# Shaping a nanobody against a DUF4926 protein

The target is a DUF4926 domain-containing protein from Paenibacillaceae: MERSIIVKFEIFDVVRLLKDFDDEGVLTGEVATIVEVYTLPREGYELEFVGEGGITKALFAVGPDDIELCI

The starting binder is a nanobody: QVQLQESGGGLVQPGGSLRLSCSASGSVDSIYLMGWYRQALGKQRELVANILSSGRAYYIDSVKGRFTISRDNAKNMVYLQMNSLKPEDTAVYFCNAIASSTLLGGRIGGYWGQGTQVTVSS

The site lies mostly on target strands, where F12, V14, V31, V35 and V50 offer hydrophobic surface alongside polar T33 and acidic E48. Loop residues C70 and I71 extend it. The binder approaches with all three CDR loops and framework L47. Numbering runs sequentially along each chain, without an antibody scheme.

All structures and binding effects here are computed, and none has been tested experimentally. Each step mutates the template, the best design so far.

## Step 1: S54Q/Y58N

In CDR2, binder S54 hydrogen-bonds to target E48 and touches target V50, while binder Y58 rests on target F12. Does S54Q/Y58N reduce affinity?

Prediction: Yes, affinity seems to decrease. No reliable pose emerges. Glutamine may be too long for serine's hydrogen bond, and asparagine too small to cover the target's aromatic ring.

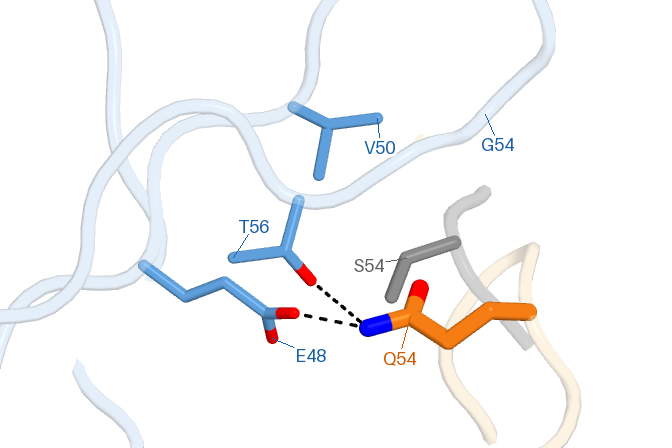
S54Q (old side chain gray, new orange) beside target E48, V50, G54 and T56 (blue). Here and below, any dashes link polar atoms that lie close in one sampled model; a bond that most other predictions lack is treated as absent in the text.

## Step 2: I98Y/I108M

In CDR3, binder I98 contacts target V14 and I71, and binder I108 contacts target V31 and C70. Will I98Y/I108M let the binder engage more strongly?

Prediction: No, less strongly. The variant's placement is uncertain. This hydrophobic patch may suit compact, branched side chains better than a ring or a flexible methionine.

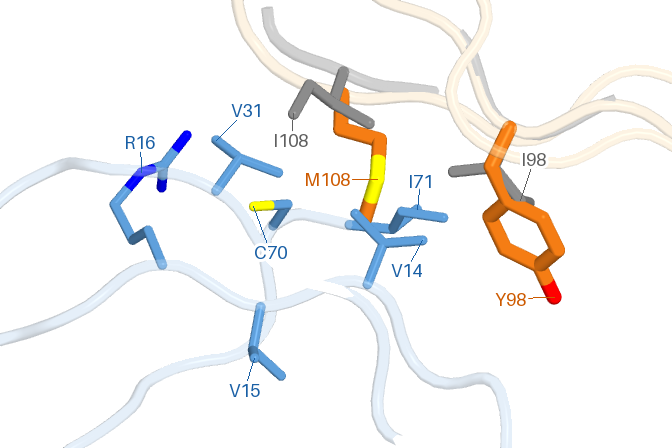
I98Y/I108M laid onto the template's pose, near target V14, V31, C70 and I71.

## Step 3: L52T/R56Y/I98M

Binder L52 lies against target T33 and E48. Its CDR2 neighbor R56 touches target V35 and forms a salt bridge with target E48, while binder I98 meets target V14 and I71. Is L52T/R56Y/I98M a better, worse or equivalent binder?

Prediction: A much worse binder. It has no dependable pose. Removing a positive charge beside the target's glutamate could hurt, as could reshaping the hydrophobic contacts.

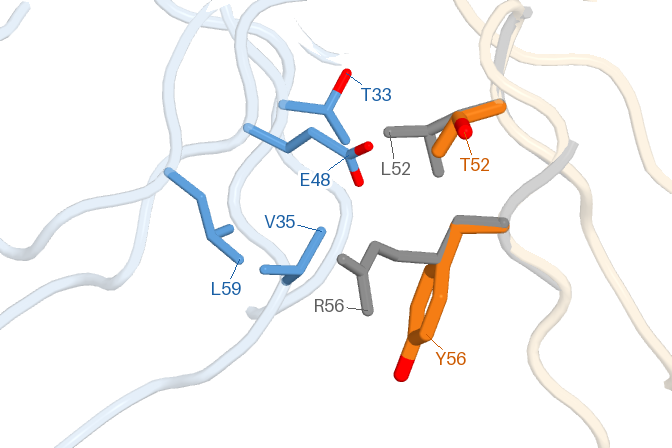
L52T and R56Y laid onto the template's pose, near target T33, V35 and E48.

## Step 4: Y32N/Y58S

Binder Y32, in CDR1, covers target V14 and V31, and binder Y58 meets target F12. Should Y32N/Y58S go into affinity maturation?

Prediction: No, it seems to undermine binding badly. The model cannot place it with confidence. Small polar residues probably leave bare the hydrophobic surface that the rings cover.

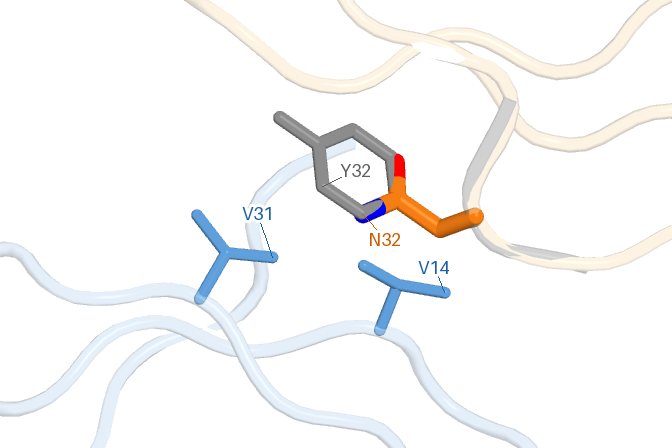
Y32N laid onto the template's pose, beside target V14 and V31.

## Step 5: Y32N/L33G/N50G

Binder Y32 sits on target V14 and V31, while binder L33 (CDR1) and N50 (CDR2) both touch target F12. For binding, is Y32N/L33G/N50G an upgrade or a downgrade?

Prediction: A large downgrade. No clear docking arrangement appears. Glycines offer no side chain for packing and may loosen the loops, compounding the loss of tyrosine.

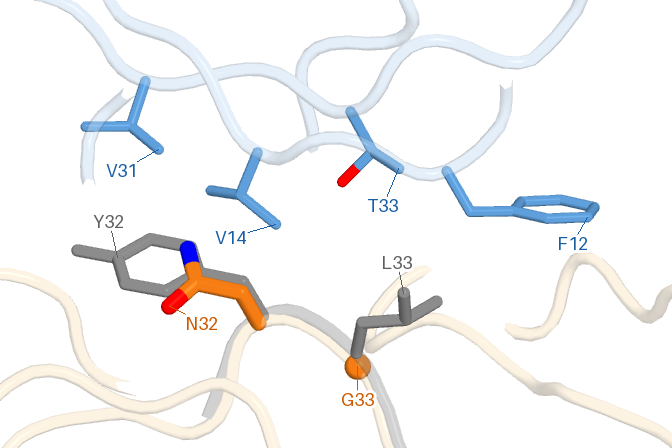
Y32N and L33G laid onto the template's pose, near target F12, V14, V31 and T33.

## Step 6: L52V/Y58R

Binder L52 contacts target T33 and E48, and binder Y58 contacts target F12. Does L52V/Y58R lower affinity?

Prediction: No, affinity seems to increase, and this becomes the template. Binder V52 meets target F12, V35 and E48, while binder R58 spans target I11 and F12. Binder Y32 and S53 now reach target V50, and S53 gains a backbone hydrogen bond with target E48. In exchange, binder S54 leaves target V50 and binder R56 loses its bridge to target E48. Smaller valine may let CDR2 reseat, while arginine's long chain preserves packing, but neither is tested alone.

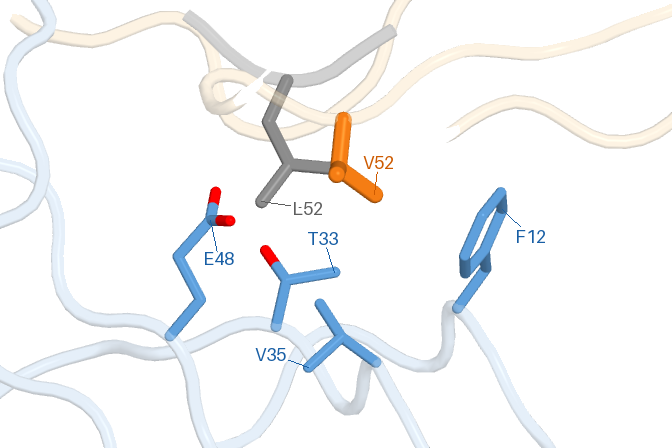
L52V among target F12, T33, V35 and E48.

## Step 7: S30K/I108V

Binder S30, in CDR1, has no steady target contact, and binder I108 touches target V31, C70 and I71. Will S30K/I108V make engagement stronger?

Prediction: Yes, far stronger, so both mutations join the template. Binder K30 packs against target V50 and hydrogen-bonds to its backbone. Binder V108 keeps target V31 and C70 but gives up I71. Lysine's reach plausibly adds an anchor, although valine's fit may also contribute.

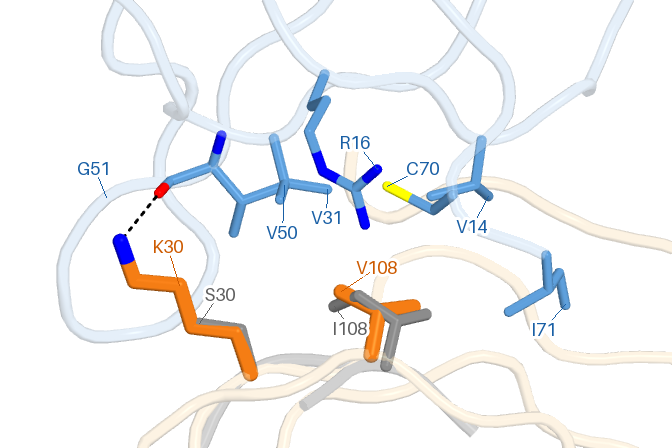
S30K/I108V with target V31, V50, C70 and I71.

## Step 8: K30F/N50K/S53L

Binder K30 holds target V50, and binder N50 touches target F12. Binder S53, in CDR2, packs against target V50 and makes backbone hydrogen bonds with target E48 and G54. How does K30F/N50K/S53L rate as a binder: better, worse or equivalent?

Prediction: Much worse. Its pose is unresolved. Phenylalanine lacks lysine's hydrogen-bonding tip, and the other replacements may crowd the interface.

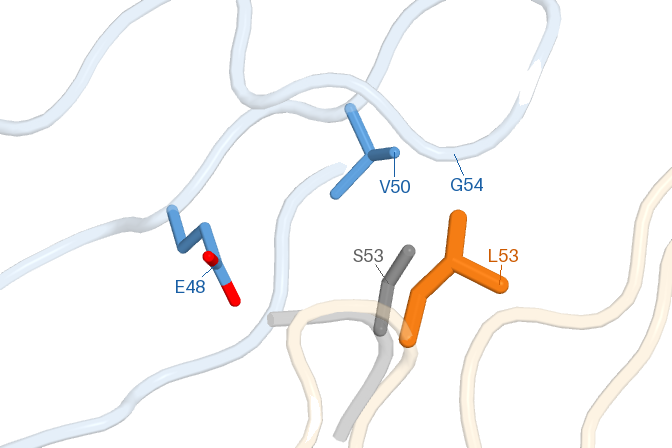
S53L beside target E48, V50 and G54.

## Step 9: L33V/S53N/S54T

Binder L33 touches target F12, binder S53 meets target E48, V50 and G54, and binder S54 hydrogen-bonds with target E48 through both backbone and side chain. Does L33V/S53N/S54T belong in affinity maturation?

Prediction: No, it seems to weaken binding greatly. No trustworthy pose is found. Even modest enlargement of the serines may disturb this close approach, though valine's role cannot be separated.

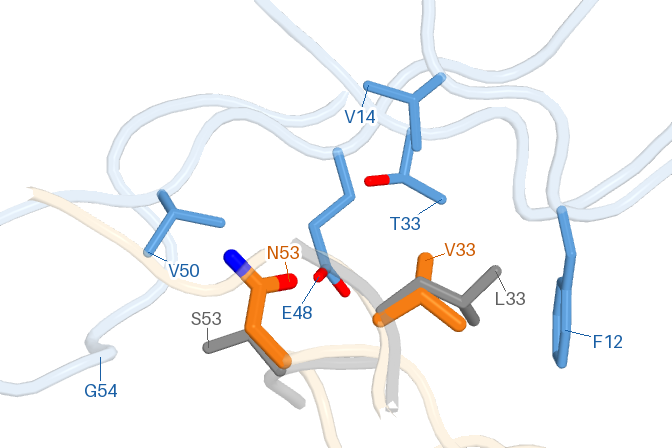
S53N and L33V laid onto the template's pose, near target F12, E48, V50 and G54.

## Step 10: S54R/G110F

Binder S54 hydrogen-bonds to target E48, while binder G110, in CDR3, makes no lasting contact. Is S54R/G110F an upgrade or a downgrade?

Prediction: A steep downgrade. Binder R54 keeps the backbone bond and packs against target E48 and L59, but serine's side-chain bond is gone and no salt bridge replaces it. Binder F110 and V108 both gain target I71. The extra packing apparently fails to offset a lost polar bond or a strained loop.

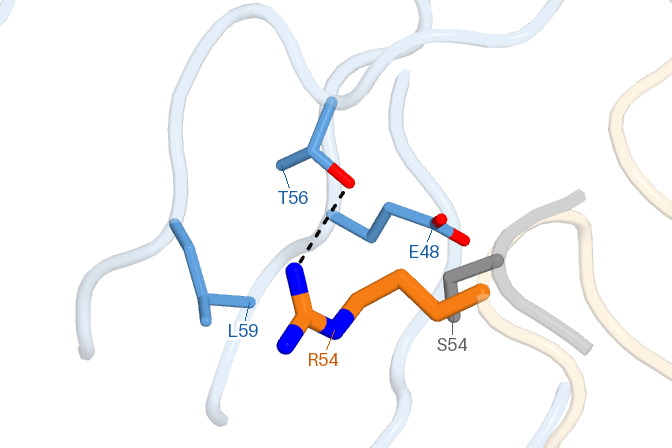
S54R near target E48, T56 and L59.

## Step 11: N50S/I98F

Binder N50 lies against target F12, and binder I98 against target V14 and I71. Does N50S/I98F cost affinity?

Prediction: Yes, affinity seems to fall. Both new residues keep the same partners, so the contacts do not explain the loss. Their shapes may simply fit less well.

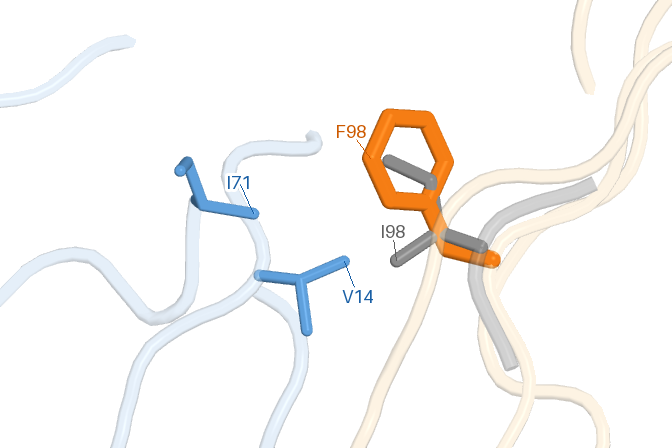
I98F beside target V14 and I71.

## Step 12: S54N/R58G

Binder S54 hydrogen-bonds to target E48, and binder R58 covers target I11 and F12. Will S54N/R58G grip the target more strongly?

Prediction: No, far less strongly. Binder N54 retains the backbone bond, but its side chain only packs against target E48, and binder G58 scarcely reaches target F12. Nearby, binder S53 trades its backbone bonds for a side-chain bond to target E48, and binder Y32 and V52 pick up target T33. These shifts probably cannot repay the lost hydroxyl and arginine packing.

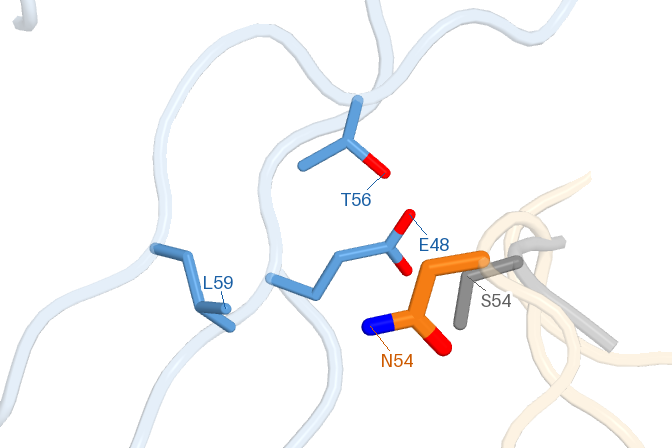
S54N near target E48, T56 and L59.

## Step 13: N50R/A57D

Binder N50 contacts target F12, which binder A57, also in CDR2, only grazes. Does N50R/A57D give a better, worse or equivalent binder?

Prediction: A far worse binder. The mutated positions keep their contacts, and binder S53 gains a hydrogen bond to target E48. However, binder K30 loses its hydrogen bond, binder Y32 leaves target V14, and binder S53 leaves target V50. Added bulk and charge near the target's ring may displace the binder.

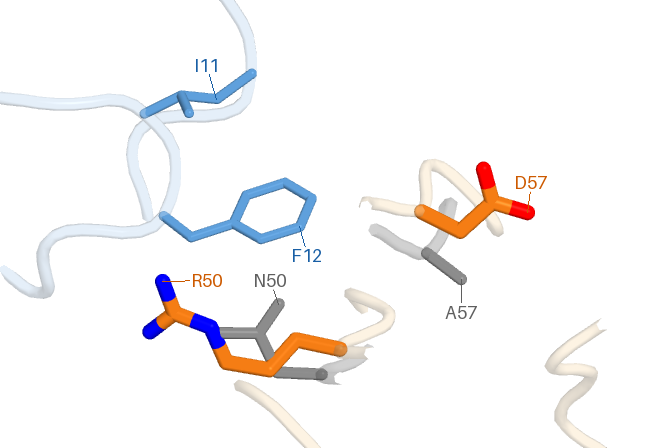
N50R/A57D beside target I11 and F12.

## Step 14: Y32Q/G109Y

Binder Y32 spans target V14, V31 and V50, while binder G109, in CDR3, has no stable partner. Should affinity maturation take up Y32Q/G109Y?

Prediction: No, it seems to impair binding. Binder Q32 keeps all those valines and adds a hydrogen bond to target T33. Binder Y109 finds no partner, and binder R58 loses target I11. An amide may cover valines less well than a ring, or the loop may need glycine's flexibility.

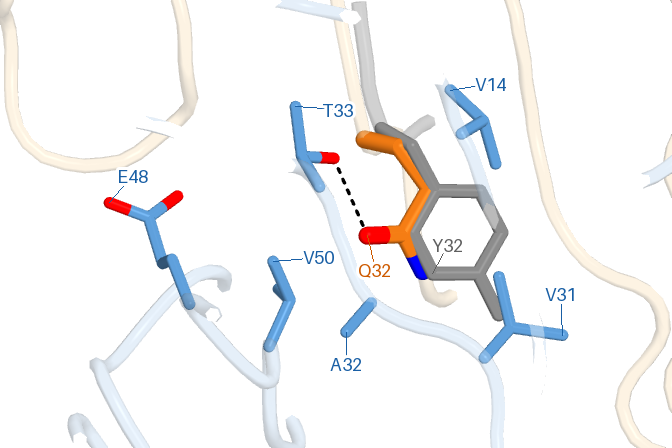
Y32Q among target V14, V31, T33 and V50.

## Step 15: I51S/V52I

In CDR2, binder I51 just brushes target F12, and binder V52 contacts target F12, V35 and E48. Is I51S/V52I a move up or down for binding?

Prediction: A downgrade. Binder S51 remains marginal, binder I52 swaps target E48 for T33, and binder S53 loses its backbone bond with target E48. The extra carbon at position 52 may shift the loop, or serine may support it less well from within.

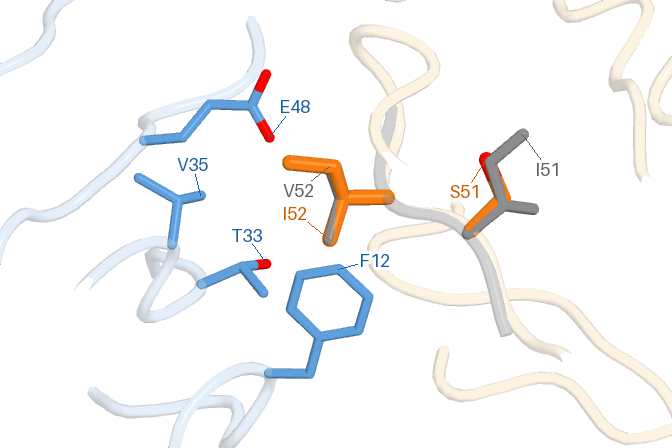
I51S/V52I near target F12, T33, V35 and E48.

## Step 16: Y32I/A57I

Binder Y32 covers target V14, V31 and V50, and binder A57 lightly touches target F12. Does Y32I/A57I reduce affinity?

Prediction: Yes, affinity seems to drop sharply. The model settles on no convincing pose. Isoleucine is hydrophobic but may lack tyrosine's breadth, and it could crowd position 57.

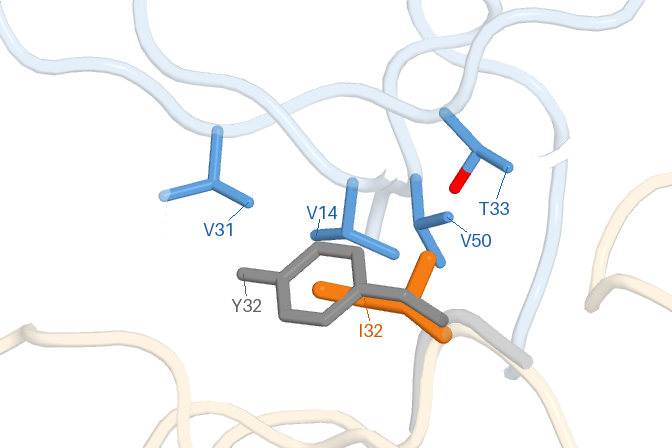
Y32I laid onto the template's pose, near target V14, V31, T33 and V50.

## Step 17: L33V/S53A/G110S

Binder L33 rests on target F12, binder S53 meets target E48, V50 and G54, and binder G110 has no steady contact. Will L33V/S53A/G110S engage the target more strongly?

Prediction: Yes, more strongly, making this the template. Binder V33 only skims target F12, V14 and T33, and binder S110 grazes target I71. Binder A53 loses the bond to target G54 but keeps target V50 and the backbone bond with target E48, while binder V52 gains target T33.

The contacts do not clearly explain the gain, though smaller side chains may allow closer seating. Since L33V is tolerated here, the serine replacements become the likelier culprits in step 9.

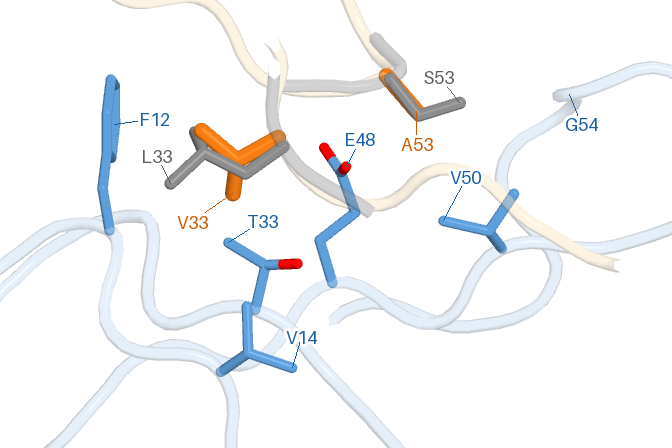
S53A and L33V near target F12, V14, T33, E48, V50 and G54.

## Step 18: V33L/I98G

Binder V33 lightly touches target F12, V14 and T33, and binder I98 packs against target V14 and I71. Is V33L/I98G better, worse or equivalent as a binder?

Prediction: Much worse. Binder L33 regains target F12, but binder G98 loses target V14 and hardly reaches I71. Earlier templates accommodate L33, so a gap left by glycine is the likelier cause.

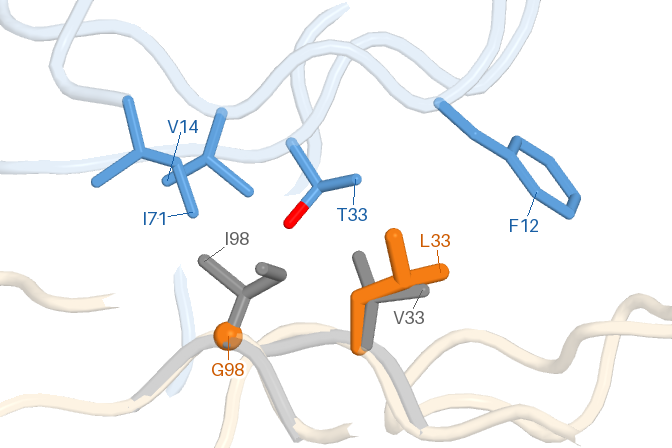
V33L/I98G near target F12, V14, T33 and I71.

## Step 19: Y32S/S54D

Binder Y32 covers target V14, V31 and V50, and binder S54 hydrogen-bonds to target E48. Should Y32S/S54D enter affinity maturation?

Prediction: No, it seems to damage binding severely. Its position on the target is uncertain. Serine likely uncovers the valines, while aspartate would bring negative charge up against glutamate.

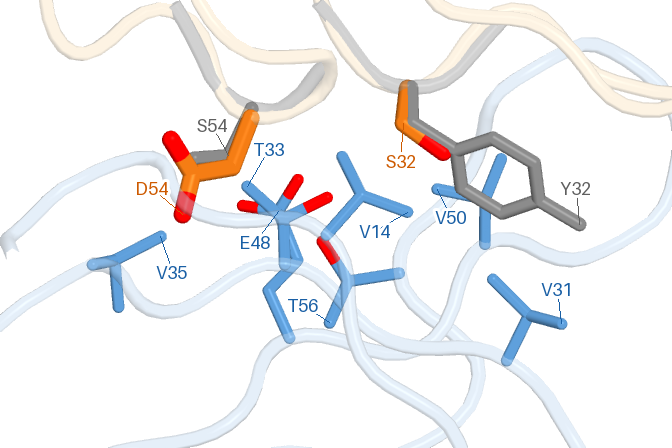
Y32S/S54D laid onto the template's pose, near target V14, V31, E48 and V50.

## The resulting design

The best design comes from step 17 and carries S30K/L33V/L52V/S53A/Y58R/I108V/G110S: QVQLQESGGGLVQPGGSLRLSCSASGSVDKIYVMGWYRQALGKQRELVANIVASGRARYIDSVKGRFTISRDNAKNMVYLQMNSLKPEDTAVYFCNAIASSTLLGGRVGSYWGQGTQVTVSS

It has a confidently modeled interface and is predicted to bind far better than the start. In this pose, binder R56 touches target F12, hydrogen-bonds to the backbone of target V35 and forms a salt bridge with target E36. Binder framework residue N73 packs against target G54 and bonds to its backbone.

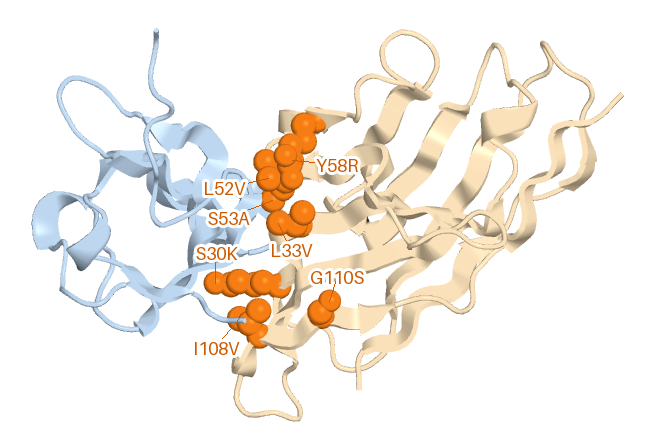
The whole final complex, target pale blue and binder pale orange, with side chains that differ from the start as orange spheres.

## What this target wants

Because mutations always arrive in groups, preferences at single positions remain inferences.

On the hydrophobic surface, the predictions favor a broad aromatic ring at binder position 32, over target V14, V31 and V50. They also favor branched aliphatic residues in CDR3: binder I98 against target V14 and I71, and binder V108 against target V31 and C70.

Around target E48, they favor a compact CDR2, with valine at 52, a small residue at 53 and a serine hydroxyl at 54. Beside target F12, binder N50 fares best unchanged. Long, basic side chains suit the edges, where binder K30 reaches target V50, binder R56 pairs with target E36, and binder R58 covers target I11 and F12.

The predictions argue against enlarging binder positions 53 and 54, placing an acid beside target E48, crowding binder positions 50 and 57, or stripping packing side chains from binder positions 32, 58 and 98. Added contacts alone are no guarantee of better predicted binding, since fit appears to matter more.